Client: The target is a DUF2190 family protein: MNNTHIVNPCGKAEFAAANAAYTNVAASAGTWNKGPDAVLVWATTNAYIEVGDSPTATSASTPIPANTIVLFKVPPGVTDTWSVSAIQIAANGTVYAKPINQG

The starting minibinder is: SSKKEKRLLKEADKALDKWFKFFEENGIEYSVEVFLDLDKNRLELEFDFPGAKQPVINFVVADD

Predicted structure:
């Protein structure tokens, strides 16, 4: 198999995967230009996640279980840059995010 | 076809058990919709949470 699709990540360097460590204080991963319609997210502990322009995750944000790859849609109102924010439910952790197009 | 569907449903049960345990342990209210896409050989679990801004999707696939 040729990894031609992986070479496309060079043309997609501005949409590289990002991560951030969170505690009981929200953390933000990545700063991406508009373009992608979705983002893959996973966290090492249970976490509340928020996606958008300057997001700040709170206990009112979307909960996800640890070690589960999930998909969020990028909100349609993003006009500049966007990020993924995470805050712990009960334990510190790390959120990982990778912008994609759902297709 | 039927074999692929049964495998996807089995994997979906495993994923749902994980999510249901997570919801129960943390007192989370939710709704879930299940979409079967045999053409893409996957099943989609879409979770929505009262008061939260964004739903979330867990894709379920099955090995051969």
């Amino acid at each position: 198999m040729n990894n031609t699709h992986i070479v496309n990540p060079c043309g997609k360097a501005e949409f590289a995967a990002a991560n951030a460590a969170y505690t009981n204080v929200a953390a933000s991963a990545g700063t991406w230009n508009k373009g992608p319609d979705a983002v893959l997210v996973w966290a090492t502990t249970n976490a509340y996640i928020e996606v958008g322009d300057s997001p700040t995750a709170t206990s009112a944000s979307t909960p996800i279980p640890a070690n589960t790859i999930v998909l969020f849609k990028v909100p349609p109102g993003v006009t500049d840059t966007w990020s993924v924010s995470a805050i712990q439910i009960a334990a510190n952790g790390t959120v990982y995010a990778k912008p994609i197009n759902q297709g | 076809s039927s074999k692929k569907e049964k495998r996807l449903l089995k994997e979906a049960d495993k994923a749902l058990d994980k999510w249901f345990k997570f919801f129960e342990e943390n007192g989370i209210e939710y709704s879930v919709e299940v979409f079967l896409d045999l053409d893409k050989n996957r099943l989609e679990l879409e979770f929505d949470f009262p008061g939260a801004k964004q739903p979330v999707i867990n894709f379920v696939v099955a090995d051969d």

Consultant: All structures and binding outcomes here are computed predictions, not measurements.

Client: Is binding better after V56M in the binder?

Consultant: No, it is predicted to be far worse. Val56, in the binder's third strand, sits against target Thr62, Val70 and Phe72. Methionine trades Thr62 for Ile64, and binder Lys18 loses its hydrogen bonds to the backbone of target Ala66 and Asn67. The longer side chain may nudge the binder out of place.

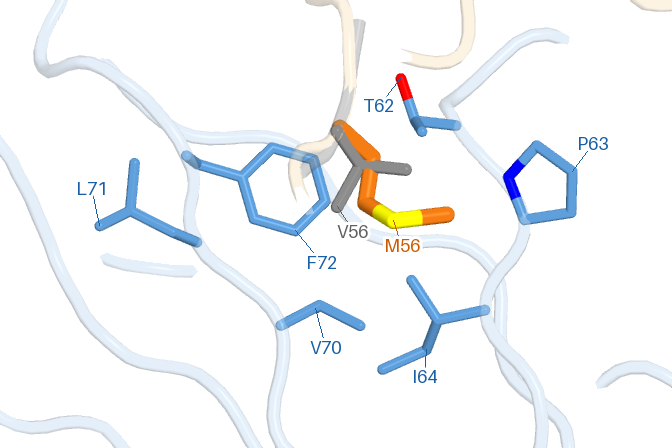
V56M near target Thr62, Ile64, Val70 and Phe72, with the old side chain gray, the new orange and target residues blue. Only one of the repeated predictions is pictured each time, with dashes for its possible hydrogen bonds; a bond that most other predictions lack is treated as absent in the text.

Client: Would F49N, A52G and F59H leave binding unaffected?

Consultant: No, predicted binding drops sharply, and the binder cannot be placed reliably. Its loop residue Phe49 had covered target Thr62 and Pro63, and Phe59 had touched Leu71. Polar replacements may suit those surfaces poorly, but the edits cannot be separated.

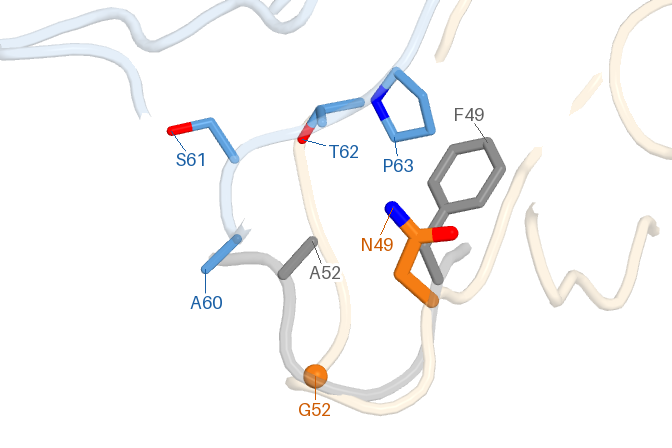
F49N and A52G laid onto the earlier pose, beside target Ser61, Thr62 and Pro63.

Client: Do K18Q, Q54M, V56M and I57W impair binding?

Consultant: Yes, severely in the prediction, and the binder shifts. Gln18 loses lysine's hydrogen bonds, Met54 gives up a side-chain bond to the backbone of target Val51, and Trp57 keeps its backbone pairing with target Leu71. V56M already fared badly alone.

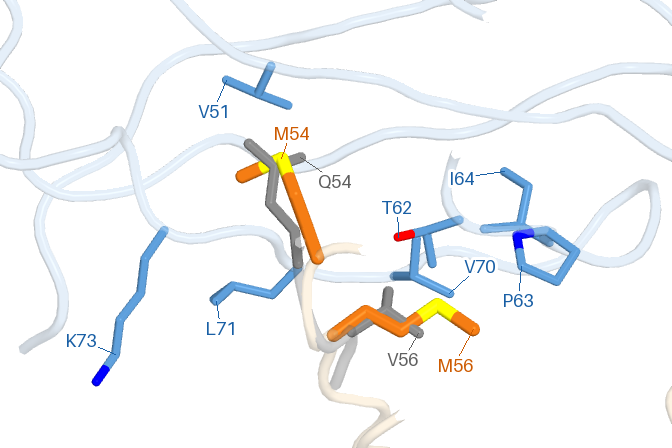
Q54M and V56M near target Val51, Thr62 and Val70.

Client: Is binding better after G51K, F59R and V61E?

Consultant: Better, yes, as modelled, so this becomes the working design. Lys51 only grazes target Ala60, Arg59 retains little of phenylalanine's contact with Leu71, and Glu61 has no steady partner. Binder Ala52 settles against target Ser61 and Thr62, while Lys53 loses its salt bridge to target Glu50. These contacts single out no cause.

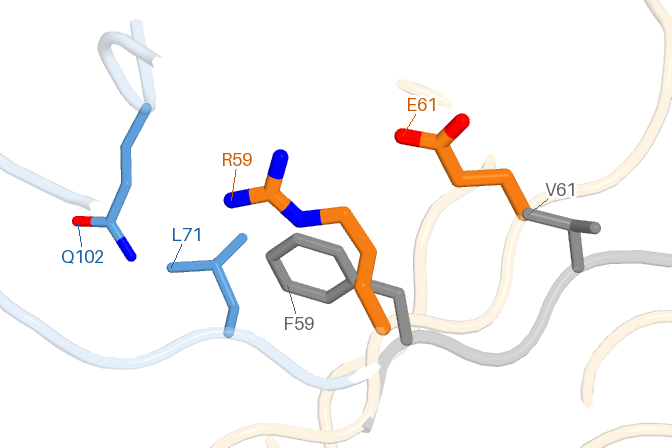
F59R and V61E, with target Leu71 and Gln102.

Client: Is it true that F22H, F49H, K51I and N58H would leave binding unaffected?

Consultant: No, computed binding falls steeply, with no dependable placement. Phe22, on the binder's helix, had nestled among target Asn46, Pro63, Ile64, Pro65 and Ile89. More polar histidines there and at 49 plausibly weaken this largely nonpolar contact, though neither is isolated.

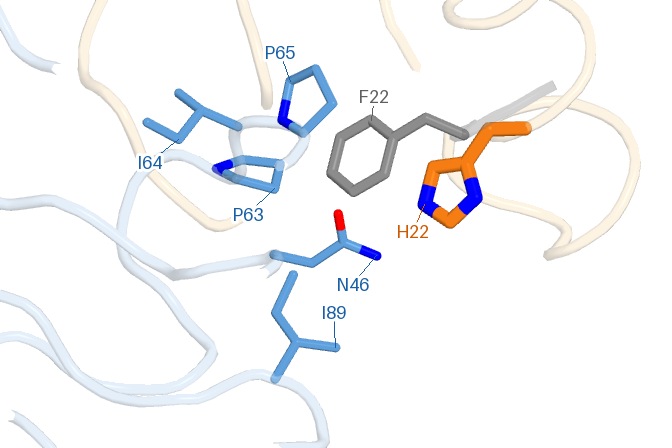
F22H laid onto the earlier pose, with target Pro63, Ile64 and Pro65.

Client: Do K40E, F49W and I57L impair binding?

Consultant: Yes, a large loss is predicted, and the complex is uncertain. Lys40 lay near the target's terminal Gly103, Phe49 against Thr62 and Pro63, and Ile57 against Leu71. Reversed charge, a bigger ring or altered branching could each be responsible.

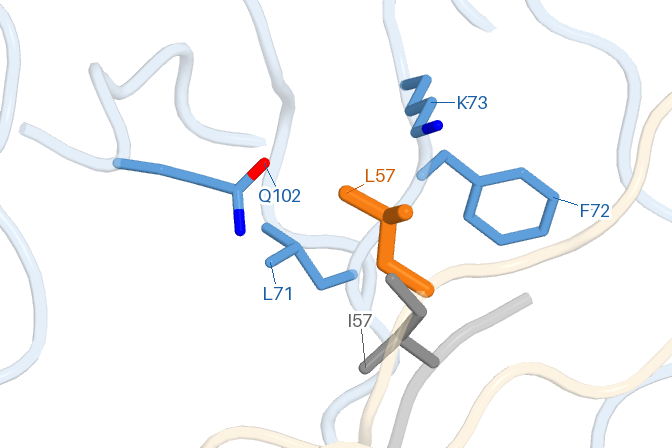
I57L near target Leu71, Phe72 and Lys73.

Client: Is binding better after K18R, A52N, V56P and N58P?

Consultant: No, it is modelled as far worse, without a trustworthy arrangement. Proline lacks a backbone NH and fits strands poorly, so flanking binder Ile57 with prolines may disrupt its pairing with target Leu71. The other edits could contribute too.

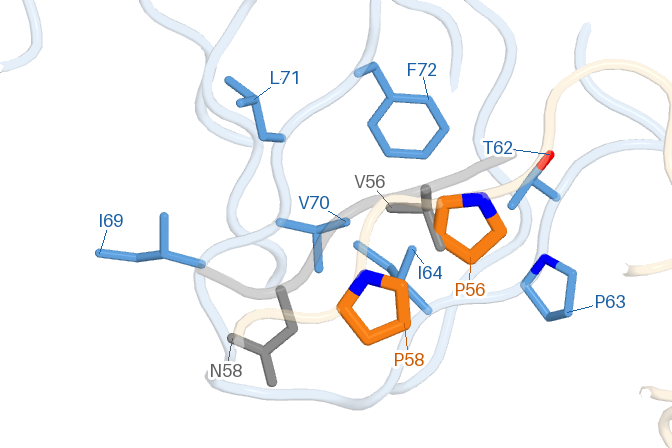
V56P and N58P beside target Ile69, Val70, Leu71 and Phe72.

Client: Would V60I leave binding unaffected?

Consultant: No, predicted binding rises, and Ile60 joins the working design. Neither side chain at this third-strand position touches the target steadily, and binder Ala52 actually loses contact with target Thr62. The interface doesn't explain the gain; better packing within the binder is one possibility.

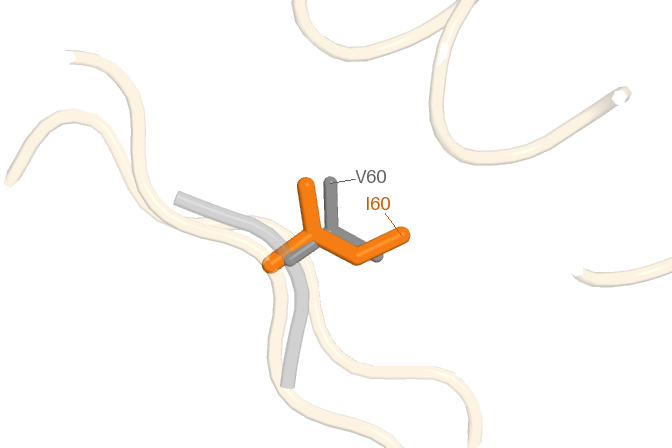
V60I, with no target residue close enough to draw.

Client: Do W19N, F22W, A52Y and I57M impair binding?

Consultant: Yes, heavily, and the prediction finds no convincing complex. Helix residue Trp19 had spanned target Ile64, Pro65, Thr68 and Val70. Asparagine cannot cover that much surface, and tryptophan at 22 may crowd the neighbouring site, but blame cannot be assigned.

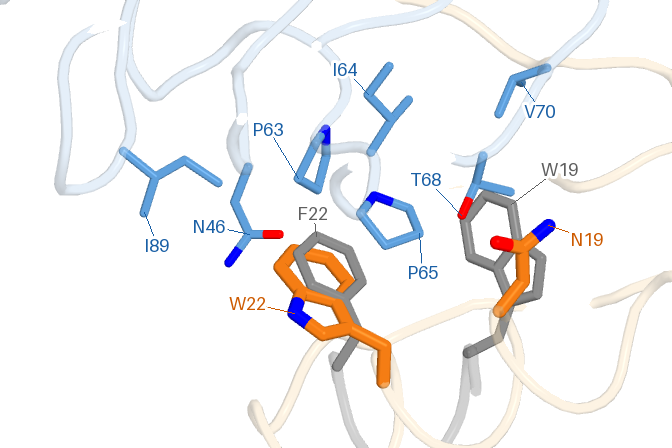
F22W and W19N near target Pro63, Ile64, Pro65 and Val70.

Client: Is binding better after P55V?

Consultant: No, it is predicted to be much worse. Binder Pro55 only brushes target Phe72, and valine makes no lasting contact. So small a contact hardly explains the loss. Proline's rigidity may shape the loop entering the third strand.

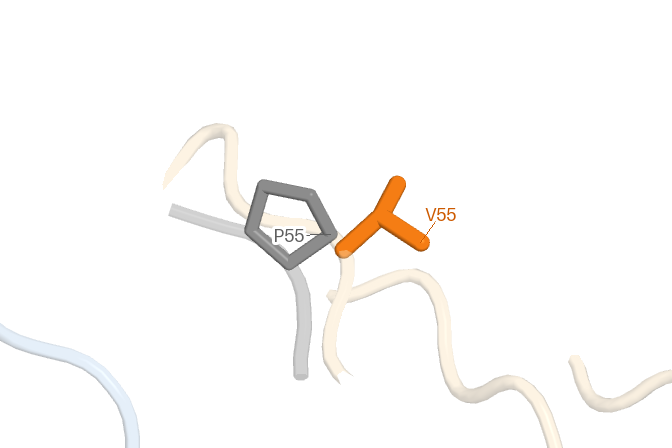
P55V, with no target residue close enough to draw.

Client: Would E24K, A52S, R59F and I60V leave binding unaffected?

Consultant: No, modelled binding drops. Ser52 adds a hydrogen bond to target Thr62. Phe59 regains Leu71 but forfeits the bond that Arg59 by now makes to the backbone of target Gln102. Reversing the helpful V60I may also cost something. An added hydrogen bond does not guarantee a net gain.

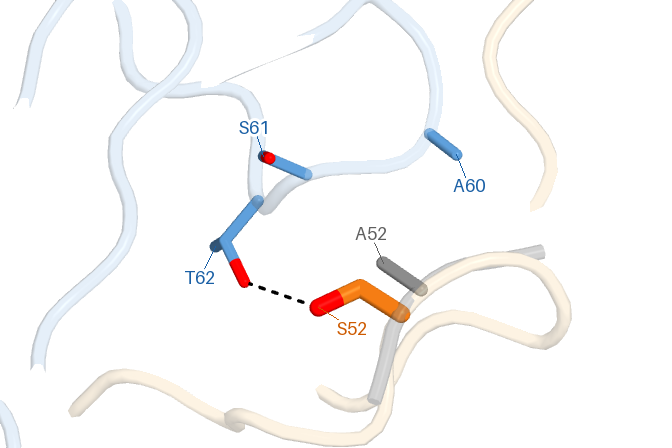
A52S beside target Ala60, Ser61 and Thr62.

Client: Does F20K impair binding?

Consultant: No, predicted binding stays about the same. Neither residue at this helix position steadily touches the target, which probably explains the tolerance. The working design keeps Phe20.

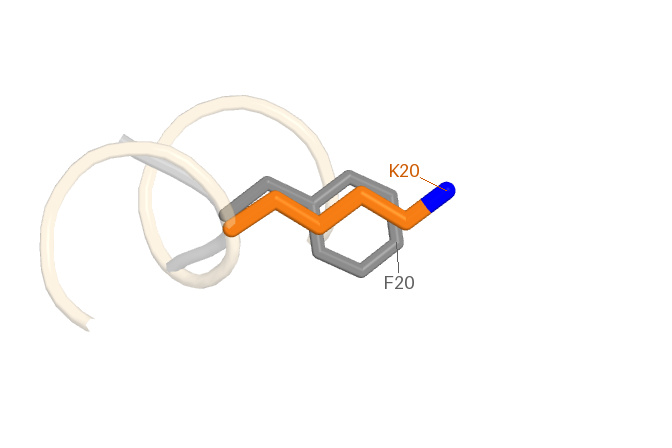
F20K, with no target residue close enough to draw.

Client: Is binding better after V56I?

Consultant: No, it is far worse in the prediction. Isoleucine keeps valine's partners and adds target Ile64, but binder Trp19 loses Ile64, and Lys18 loses its bond to target Ala66. As with methionine, extra bulk seems to disturb the helix's contacts.

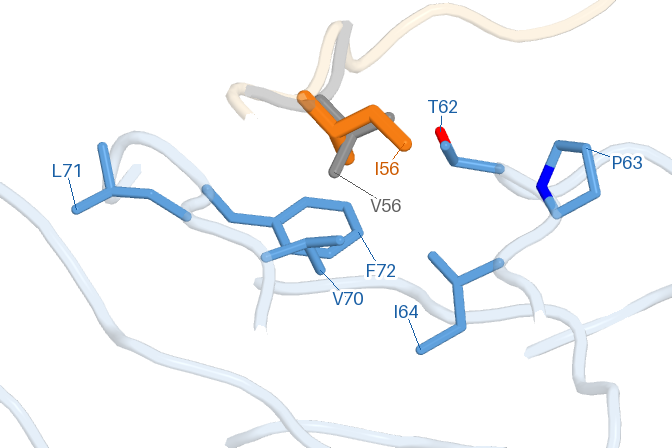
V56I among target Thr62, Ile64, Val70 and Phe72.

Client: Would K18R, K53I and R59L leave binding unaffected?

Consultant: No, a steep drop is predicted. Arg18 merely skims target Thr68, losing lysine's hydrogen bonds to Ala66, Asn67 and Thr68 despite having the same charge. Leu59 loses the bond to Gln102. Ile53 gains target Ala60 and Thr62, apparently too little to compensate.

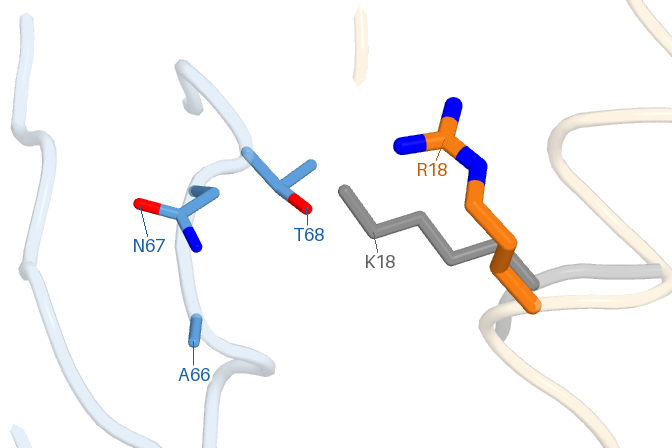
K18R beside target Ala66, Asn67 and Thr68.

Client: Do F20K, D48T, V56A and N58Q impair binding?

Consultant: No, they improve predicted binding, and all enter the working design. Ala56 touches valine's partners only lightly, Gln58 grazes target Thr68 and Ile69 as asparagine did, and Lys20 and Thr48 make no steady contact. Relief of crowding at 56 would fit the earlier trials, but V56A is not isolated.

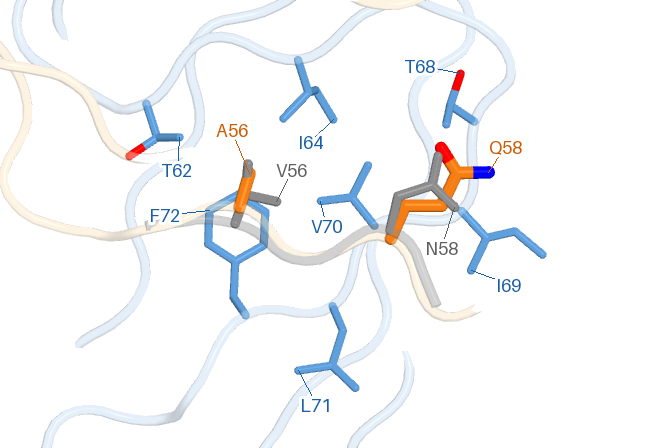
V56A and N58Q near target Thr62, Ile69, Val70 and Phe72.

Client: Is binding better after F22Y, I28T, R42Q and Q58L?

Consultant: No, it is computed to be far worse. Tyr22 keeps target Asn46 and Pro65 but loses Pro63, Ile64 and Ile89. Thr28, in a binder loop, loosens isoleucine's contact with Pro63, and Lys18 loses its bonds to the target backbone. Added polarity may suit this patch poorly.

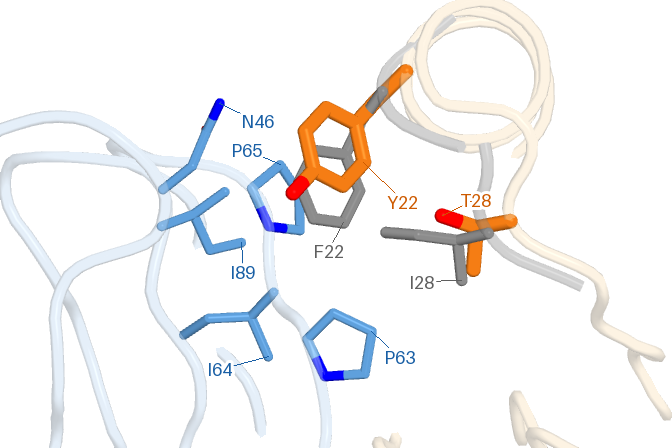
F22Y and I28T near target Asn46, Pro63 and Pro65.

Client: Would F22Y, K51R, Q54N and E61Y leave binding unaffected?

Consultant: No, predicted binding falls sharply despite new contacts. Tyr22 hydrogen-bonds to the backbone of target Ile64, and Tyr61 to that of Ile6, while Asn54 preserves glutamine's bonds. However, Tyr22 loses Ile89, and Lys18 again lets go of Ala66 and Asn67, suggesting the helix sits less well.

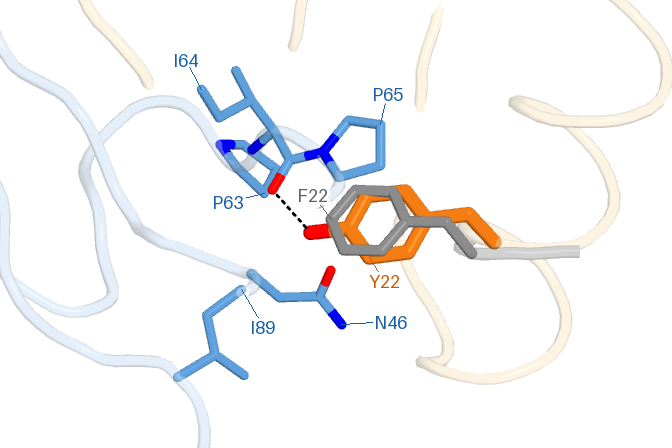
F22Y among target Asn46, Pro63, Ile64, Pro65 and Ile89.

Client: Do F22Y, Q58M and E61V impair binding?

Consultant: Yes, badly, with no reliable placement predicted. Glu61 had rested against target Ile6, while Gln58 made only glancing contact. The recurring F22Y is a suspect, since its hydroxyl may fit the phenylalanine site poorly, but it never appears alone.

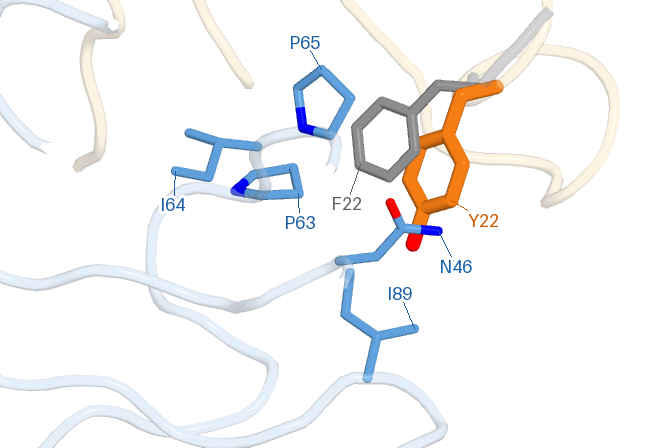
F22Y laid onto the earlier pose, with target Pro63, Ile64 and Pro65.

Client: Which design is best overall?

Consultant: The working design carrying F20K, D48T, G51K, V56A, N58Q, F59R, V60I and V61E. It is predicted to bind far better than the start, with a confidently modelled interface.

Its sequence is: SSKKEKRLLKEADKALDKWKKFFEENGIEYSVEVFLDLDKNRLELEFTFPKAKQPAIQRIEADD

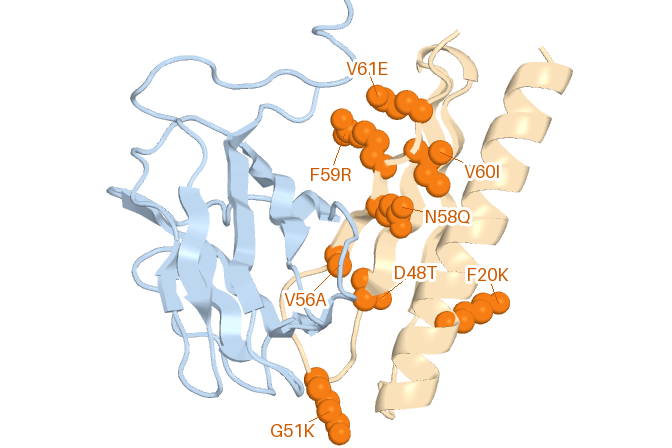
The final complex, with the target pale blue, the binder pale orange and changed side chains as orange spheres.

Client: What does this target want from a binder?

Consultant: The predictions favor nonpolar cover over the target's stretch from Thr62 to Val70, supplied by binder Trp19, Phe22, Ile28 and Phe49. They favor Lys18 hydrogen-bonding to target Ala66, Asn67 and Thr68, Gln54 bonding to Val51 and Thr62, and Ile57 pairing its backbone with Leu71. At the edges, binder Ala52, Arg59 and Glu61 meet target Ser61, Gln102 and Ile6, respectively.

They also favor a small side chain at binder position 56, and Pro55 and Ile60 despite their minimal target contact. Avoid enlarging 56 or replacing Pro55 with valine. Prolines in the third strand and substitutions at 18, 22 or 49 also look risky, though that evidence comes only from combined edits.